# An antibody Fv against a cyanobacterial DUF4351 protein

The target is a DUF4351 domain-containing protein from Cyanophyceae, possibly a single domain of it: MKIERKKEYREMLESLLVFRFGKLDSQLEIIIEQIMELEKRDFNRIILQLSHLSREELLARFEGEN

The starting antibody Fv is: VH: EVQLLESGGGLVQPGGSLRLSCAASGISISSSGAMYWVRQAPGKGLEWIGSILGGSSGITYYADSAKGRFTISRDNSKNTLYLQMNSLRAEDTAVYYCARGGSNLFGYIGLWGQGTLVTVSS VL: DIQMTQSPSSLSASVGDRVTITCQASESVEYGDVAWYQQKPGKAPKLLIYRTSRLQSGVPSRFSGSGSGTDFTLTISSLQPEDFATYYCQQEGELFPFILTFGGGTKVEIK

A model of the two together, with the target as the first chain:
């Protein structure tokens, strides 16, 4: 992903999260970094699911990833 | 070696209750992704019963056949997953498998236990 | 919710045959995946293929998966004696990847 396209994808993700959850807090900022590391297909799948996941479901997918 | 070992199956009367255990070794049941319960009635196919997500959240999902009657929980200190089954019916007779997802993003199963048989009969 | 229709329900084949098993999803999802499991009598299922086409470690290369949209296949290029078993496909739900749906199974028997 080109640096400029990665910036555009990040801004889109942030806008969708603010739309769904009101604001970006420290928990959402941490998972944005993890989501931005996904391959494009997986990133697009998460974007599709954002219309339906609760905040807690979204956070739980990335908690304990290590 | 990574293993899942179910226990607690047996014979129970309709309307009864039973708690299944799944002891994990070589893997943490609270790591990212999900753990699952899947059952198989004699001579039948596989049926997903429910899921529990990793980490501290403990978010659960249930099949319609299990909602209101079955509860998934875990004890992280014992590295053990549980399935509490209440109001049991004859159609709940099955081998019950504990399973671990292969990914935190994808819903395929990477590791299966050997199963424990539950028989619901008068 | 997505339902998986697996066909055939059973088939008879000889060692060396090419075997194809299909699953059809009740609706198309752009990012949906299918897994395939093998189960022998009295044993737990075993993962063969995940994310539609990826071979699980330790699984022989004669197994392959393909598909997209609603139609998915498992292929065994040259059936071996140890491959006589029941095979299940499985797809997660479109919006909730931890809600699982299994096909009805395909029993592969000796001809």
């Amino acid at each position: 992903m080109k640096i400029e396209r990665k910036k555009e994808y990040r801004e889109m993700l942030e806008s969708l999260l603010v739309f769904r959850f009101g604001k970006l807090d420290s928990q959402l900022e941490i998972i944005i970094e993890q989501i931005m590391e996904l391959e494009k297909r997986d990133f697009n799948r998460i974007i599709l699911q954002l219309s339906h996941l609760s905040r807690e479901e979204l956070l739980a997918r990335f908690e304990g990833e290590n | 070696e990574v293993q899942l070992l179910e226990s607690g199956g047996g014979l129970v009367q309709p309307g009864g209750s039973l708690r299944l255990s799944c002891a994990a070794s070589g893997i943490s049941i609270s790591s990212s992704g999900a753990m699952y319960w899947v059952r198989q009635a004699p001579g039948k196919g596989l049926e997903w019963i429910g899921s529990i997500l990793g980490g501290s959240s403990g978010i659960t999902y249930y099949a319609d056949s299990a909602k209101g009657r079955f509860t998934i929980s875990r004890d992280n200190s014992k590295n053990t997953l549980y399935l509490q089954m209440n109001s049991l019916r004859a159609e709940d007779t099955a081998v019950y498998y504990c399973a671990r997802g292969g990914s935190n993003l994808f819903g395929y199963i990477g590791l299966w236990g050997q199963g424990t048989l539950v028989t619901v009969s008068s | 919710d997505i339902q998986m229709t697996q066909s055939p329900s059973s088939l008879s084949a000889s060692v060396g045959d090419r075997v194809t098993i299909t699953c059809q999803a009740s609706e198309s999802v752009e990012y949906g995946d299918v897994a395939w499991y093998q189960q022998k009598p009295g044993k737990a299922p075993k993962l063969l293929i995940y994310r539609t086409s990826r071979l699980q470690s330790g699984v022989p290369s004669r197994f392959s998966g393909s598909g997209s949209g609603t139609d998915f296949t498992l292929t065994i290029s040259s059936l071996q004696p140890e491959d006589f078993a029941t095979y299940y496909c499985q797809q997660e739900g479109e919006l909730f990847p931890f809600i699982l749906t299994f096909g009805g199974g395909t029993k592969v028997e000796i001809k």

The site is largely helical, with basic R41, R45 and R61, acidic D42, E57 and E65, and nonpolar L38, L48 and F62. Antibody residues are marked HC (heavy chain) or LC (light chain) and numbered sequentially along each chain; unmarked residues are the target's. All structures and binding outcomes here come from computation, not measurement. Each design is built on, and compared with, the running best.

## CDR-L1 and the CDR3 loops

What do HC L105F, LC Y31H and LC P97V do together? They are predicted to impair binding. Originally, HC L105 in CDR-H3 lies against L38 and F62, LC Y31 in CDR-L1 against R41, N44, R45 and L48, and LC P97 in CDR-L3 against R61. The new complex cannot be modelled reliably, so the cause is unclear.

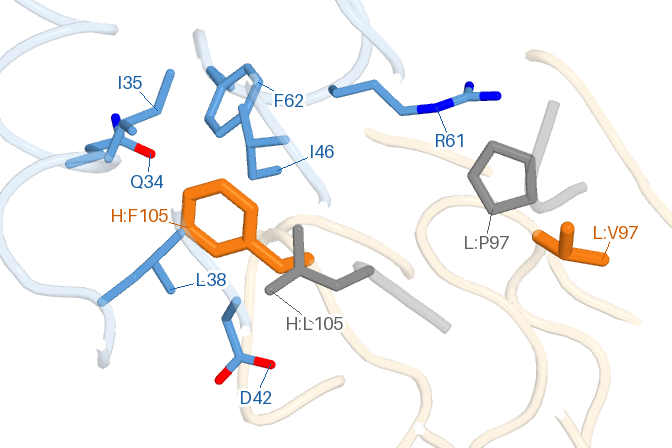
HC L105F and LC P97V are shown with target L38, R61 and F62, with old side chains gray, new ones orange and target residues blue. Only one of the repeated predictions is pictured each time, with dashes for its possible hydrogen bonds; some don't hold up in repeat predictions, and the text doesn't count them.

How does a design with LC Y31Q, D33Q and L95S fare? Computed binding goes down. The swaps remove an aromatic ring, the charge that pairs with R41 and R45, and a leucine resting on H52. Any could matter, and no dependable structure emerges to separate them.

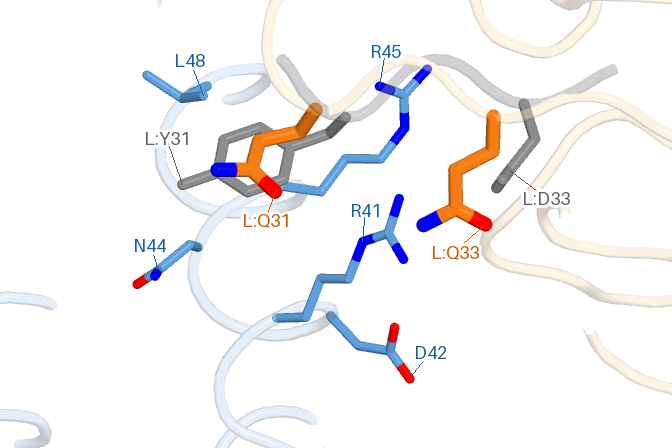
LC Y31Q and D33Q are shown with target R41, R45 and L48.

What about LC Y31F with P97L? Predicted binding is weaker, and the antibody's placement is again uncertain. Phenylalanine keeps the ring without its hydroxyl, while leucine gives up proline's backbone constraint beside R61.

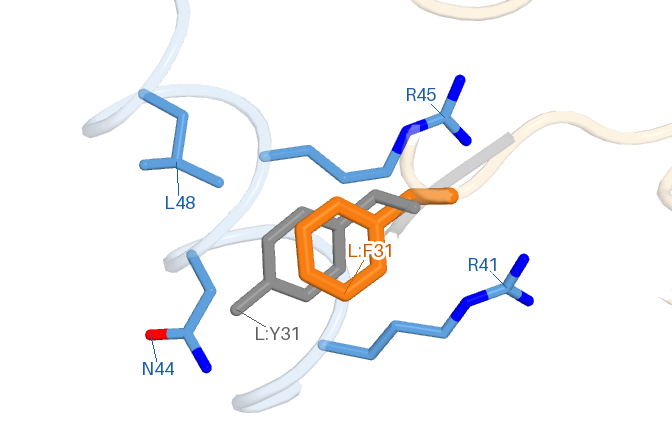
LC Y31F is shown with target R41, N44, R45 and L48.

What follows from LC L95N and P97A? Computed binding hardly changes. Packing on H52 and R61 dwindles to glancing contact, suggesting that neither original side chain is essential in this design.

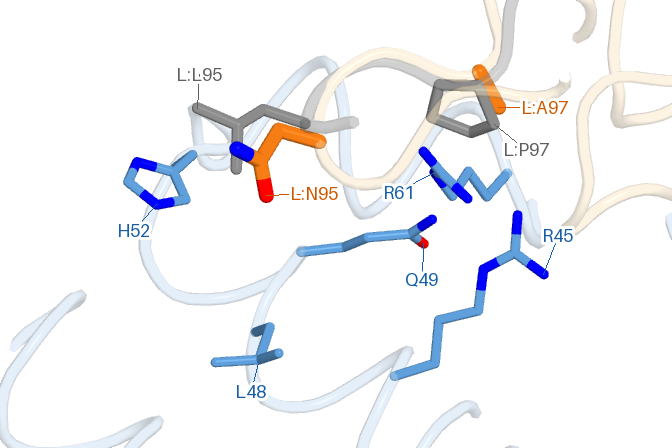
LC L95N and P97A are shown with target H52 and R61.

## The CDR2 loops

How do HC L53I, HC G54F and LC R51L affect binding? The prediction is that they impair it. Both HC positions originally lie by A60, where a new ring might crowd. Leucine also cannot keep LC R51's salt bridge to D42. With no trustworthy model of the complex, these remain possibilities.

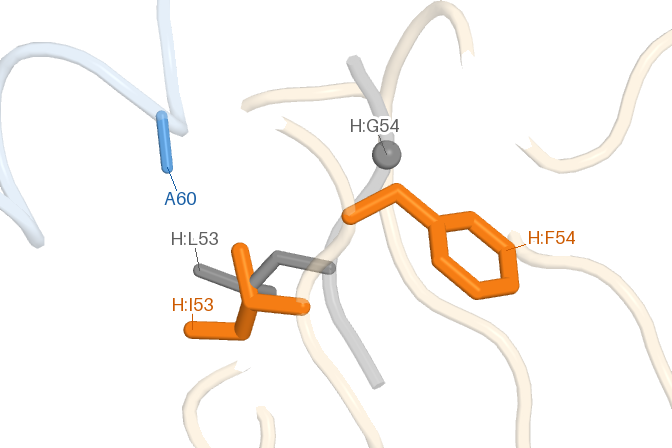
HC L53I and G54F are shown with target A60.

## The CDR1 and CDR3 loops

What happens with HC N104K, LC G32S and LC L95I? Predicted binding is far stronger. HC K104 trades asparagine's hydrogen bonds to R61 and E65 for one to Q34. LC I95 extends its packing from H52 to L48 and Q49, and its backbone bonds to Q49 and R61. LC S32, like the glycine, only brushes R41. Elsewhere, HC S32 gains bonds to E65's backbone, while LC D33 loses its salt bridge to R45. A closer CDR-L3 fit may contribute, though no swap is isolated. All three carry forward as the running best.

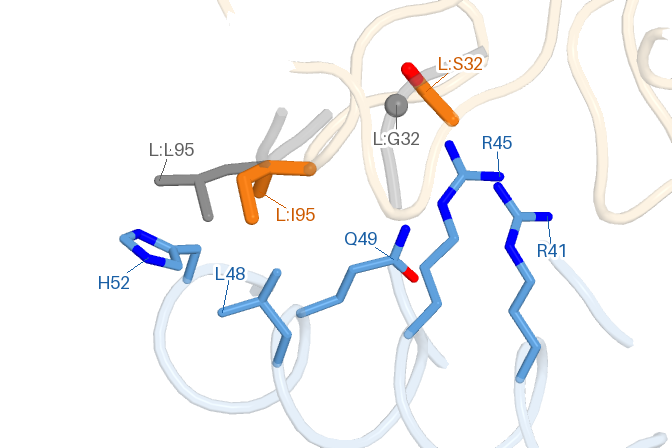
LC L95I and G32S are shown with target R41, L48, Q49 and H52.

How do HC S32N and S103G compare? Computed binding goes down. In CDR-H1, the asparagine loses serine's bonds to E65's backbone, while HC position 103 has no steady contact either way. LC E92's salt bridge to R45 also disappears, so the cost may arise away from the swaps.

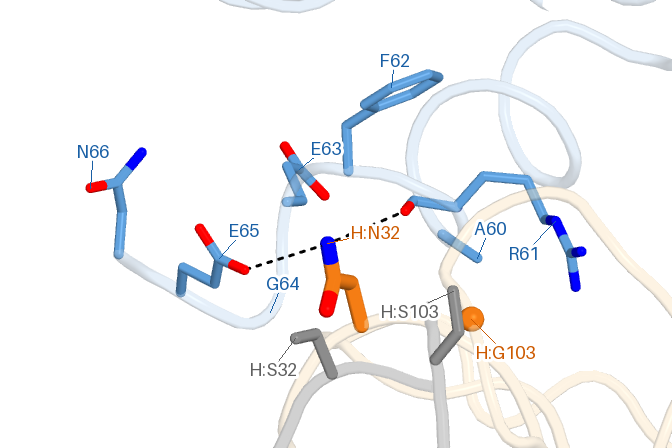
HC S32N and S103G are shown with target E63, G64 and E65.

What is the effect of HC S32A with LC E30D and Y31W? They are predicted to impair binding. HC A32 loses the bonds to E65, though HC S31 gains one. LC D30 keeps its backbone bond to R41. LC W31 loses the packing on N44 and the backbone bond to R45, so the larger ring may fit less well.

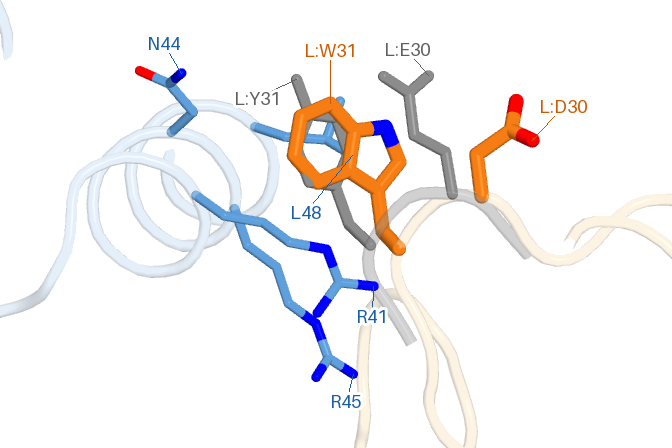
LC Y31W and E30D are shown with target R41, N44, R45 and L48.

## CDR-H2 and the light-chain loops

What do HC I59V and LC F96Y change? Predicted binding stays about the same. The smaller valine still lies against E56 and E57. The tyrosine keeps phenylalanine's packing on L53 and adds a hydrogen bond to H52's backbone. Neither swap is kept from this design.

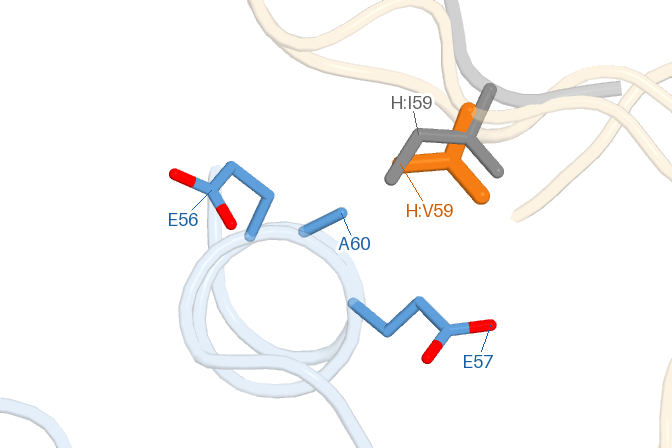
HC I59V is shown with target E56 and E57.

What results from HC S56D, HC F106L and LC Y31W? Computed binding goes down sharply, with no credible placement on the target. HC S56 had hydrogen-bonded to E63, which an aspartate might repel. The rings lying against D42 and R45 are also replaced, leaving several possible causes.

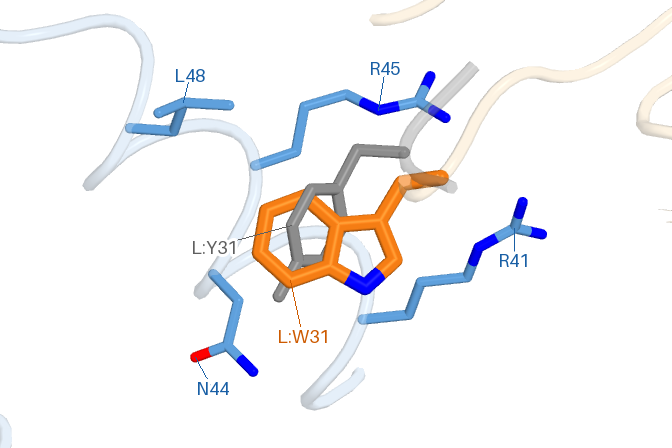
LC Y31W is shown with target R41, N44, R45 and L48.

Where do HC S31K, LC D33Q and LC E94S lead? Predicted binding is much weaker. LC Q33 loses the salt bridge to R41, and LC S94 loses both the packing on L48 and the backbone bond to R45. HC K31 gains a backbone bond to E65 as HC S32 loses its own. Removing two acids near the target's arginines plausibly costs attraction.

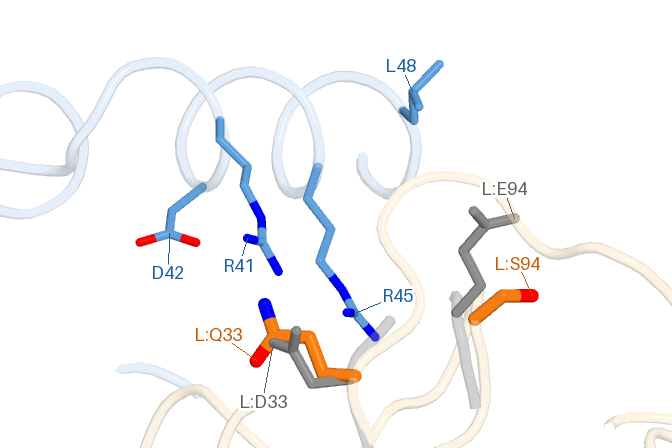
LC E94S and D33Q are shown with target R41, R45 and L48.

## CDR-L3 and the surrounding loops

How does the combination of LC Y31F, G93Q and I95N perform? It is predicted to impair binding greatly. LC F31 retains tyrosine's packing, but LC Q93 loses glycine's backbone bond to R45. LC N95 holds only H52, and LC E94 loses its contacts with R45 and L48. Asparagine was tolerated at LC 95 earlier, so its cost may depend on context, or the other swaps may be responsible.

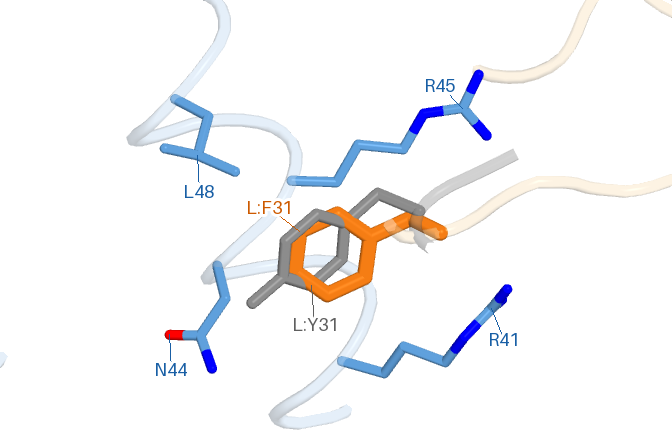
LC Y31F is shown with target R41, N44, R45 and L48.

What comes of LC E94S, F96V and P97Q? Computed binding falls a long way. LC S94 merely grazes Q49, packing on L53 and R61 is lost at the other two positions, and LC E92 no longer pairs with R45. Much of CDR-L3 appears to lose its hold.

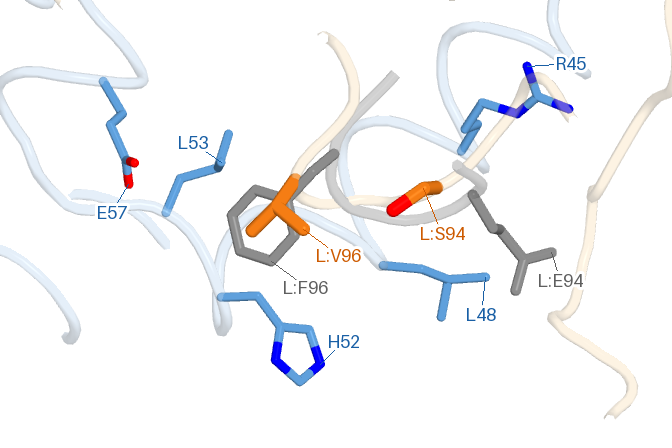
LC F96V and E94S are shown with target R45, L48 and L53.

What about HC G54P, HC K104R and LC I95L? Predicted binding is essentially unchanged, and the running best stands. HC P54 stays marginal at A60. HC R104 exchanges Q34 for bonds to the backbone of A60 and F62, and LC L95 keeps isoleucine's packing without its backbone bonds. Similar side chains seem acceptable at these two positions.

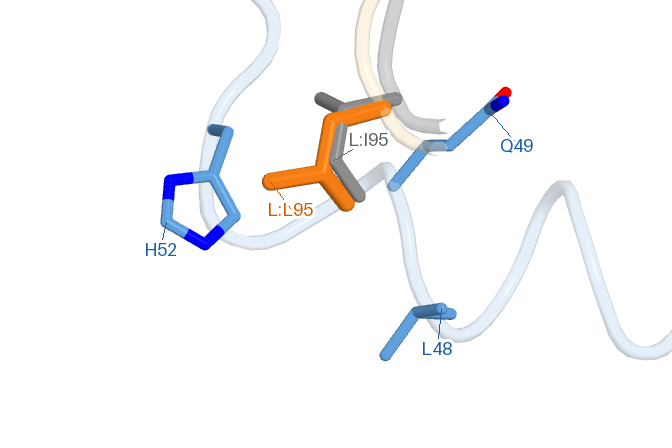
LC I95L is shown with target L48, Q49 and H52.

What do HC S28N, LC V29A and LC E92S bring? They weaken predicted binding. The first two positions make no steady contact before or after, whereas LC S92 gives up the salt bridge to R45. That is the likeliest cost, even though LC D33 regains its own bridge to R45.

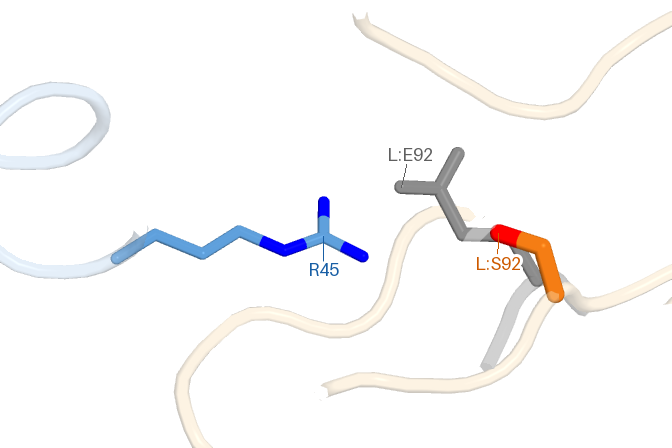
LC E92S is shown with target R45.

How do LC F96Y and F98S fare together? Computed binding goes up, and both join the running best. LC Y96 still rests on L53, LC S98 gives up the packing on R61, and HC K104 gains a bond to G64's backbone. HC S32's bonds to E65 vanish, so they appear dispensable. Since LC F96Y brought no gain alongside HC I59V, the serine or the pairing may matter, but the contacts offer no clear reason.

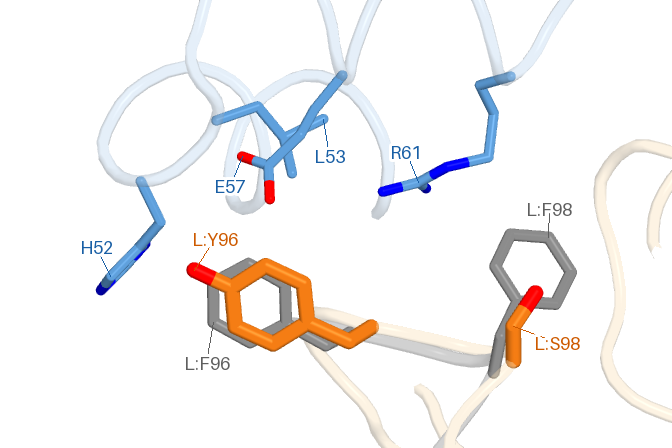
LC F96Y and F98S are shown with target H52, L53 and R61.

## The whole interface

The best design overall carries HC N104K and LC G32S, L95I, F96Y and F98S. Its predicted binding is far stronger than the starting antibody's, with moderate confidence in the modelled interface.

Its sequence is: VH: EVQLLESGGGLVQPGGSLRLSCAASGISISSSGAMYWVRQAPGKGLEWIGSILGGSSGITYYADSAKGRFTISRDNSKNTLYLQMNSLRAEDTAVYYCARGGSKLFGYIGLWGQGTLVTVSS VL: DIQMTQSPSSLSASVGDRVTITCQASESVEYSDVAWYQQKPGKAPKLLIYRTSRLQSGVPSRFSGSGSGTDFTLTISSLQPEDFATYYCQQEGEIYPSILTFGGGTKVEIK

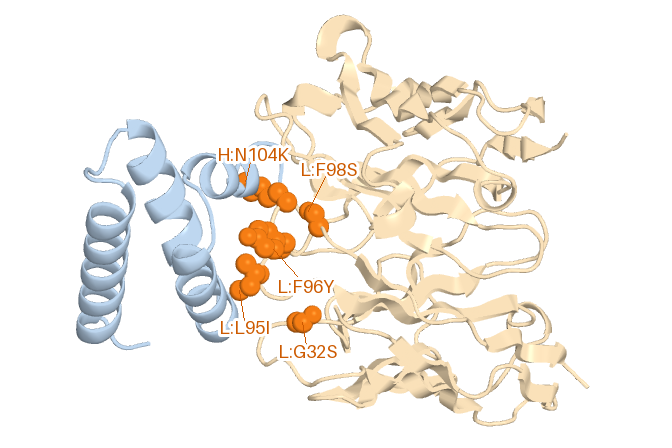
The final complex shows the target in pale blue, the antibody in pale orange and the changed side chains as orange spheres.

What does this target want from a binder? Because the swaps came in groups, each preference is an inference. Along R41 to L53, the predictions favor acids at LC 33, 92 and 94, tyrosine at LC 31 and glycine at LC 93. They also favor isoleucine or leucine at LC 95 and an aromatic ring at LC 96, with tyrosine there paired with serine at LC 98.

On the heavy chain, they favor a long basic side chain at HC 104, near F62. The best design also keeps HC L105 against L38 and F62, HC F106 and LC R51 against D42, and HC S56 beside E63.

The changes to avoid are neutralizing the light-chain acids, replacing LC Y31 and altering several CDR-L3 contacts on R45, L48 and L53 at once. Every design that did so has weaker predicted binding.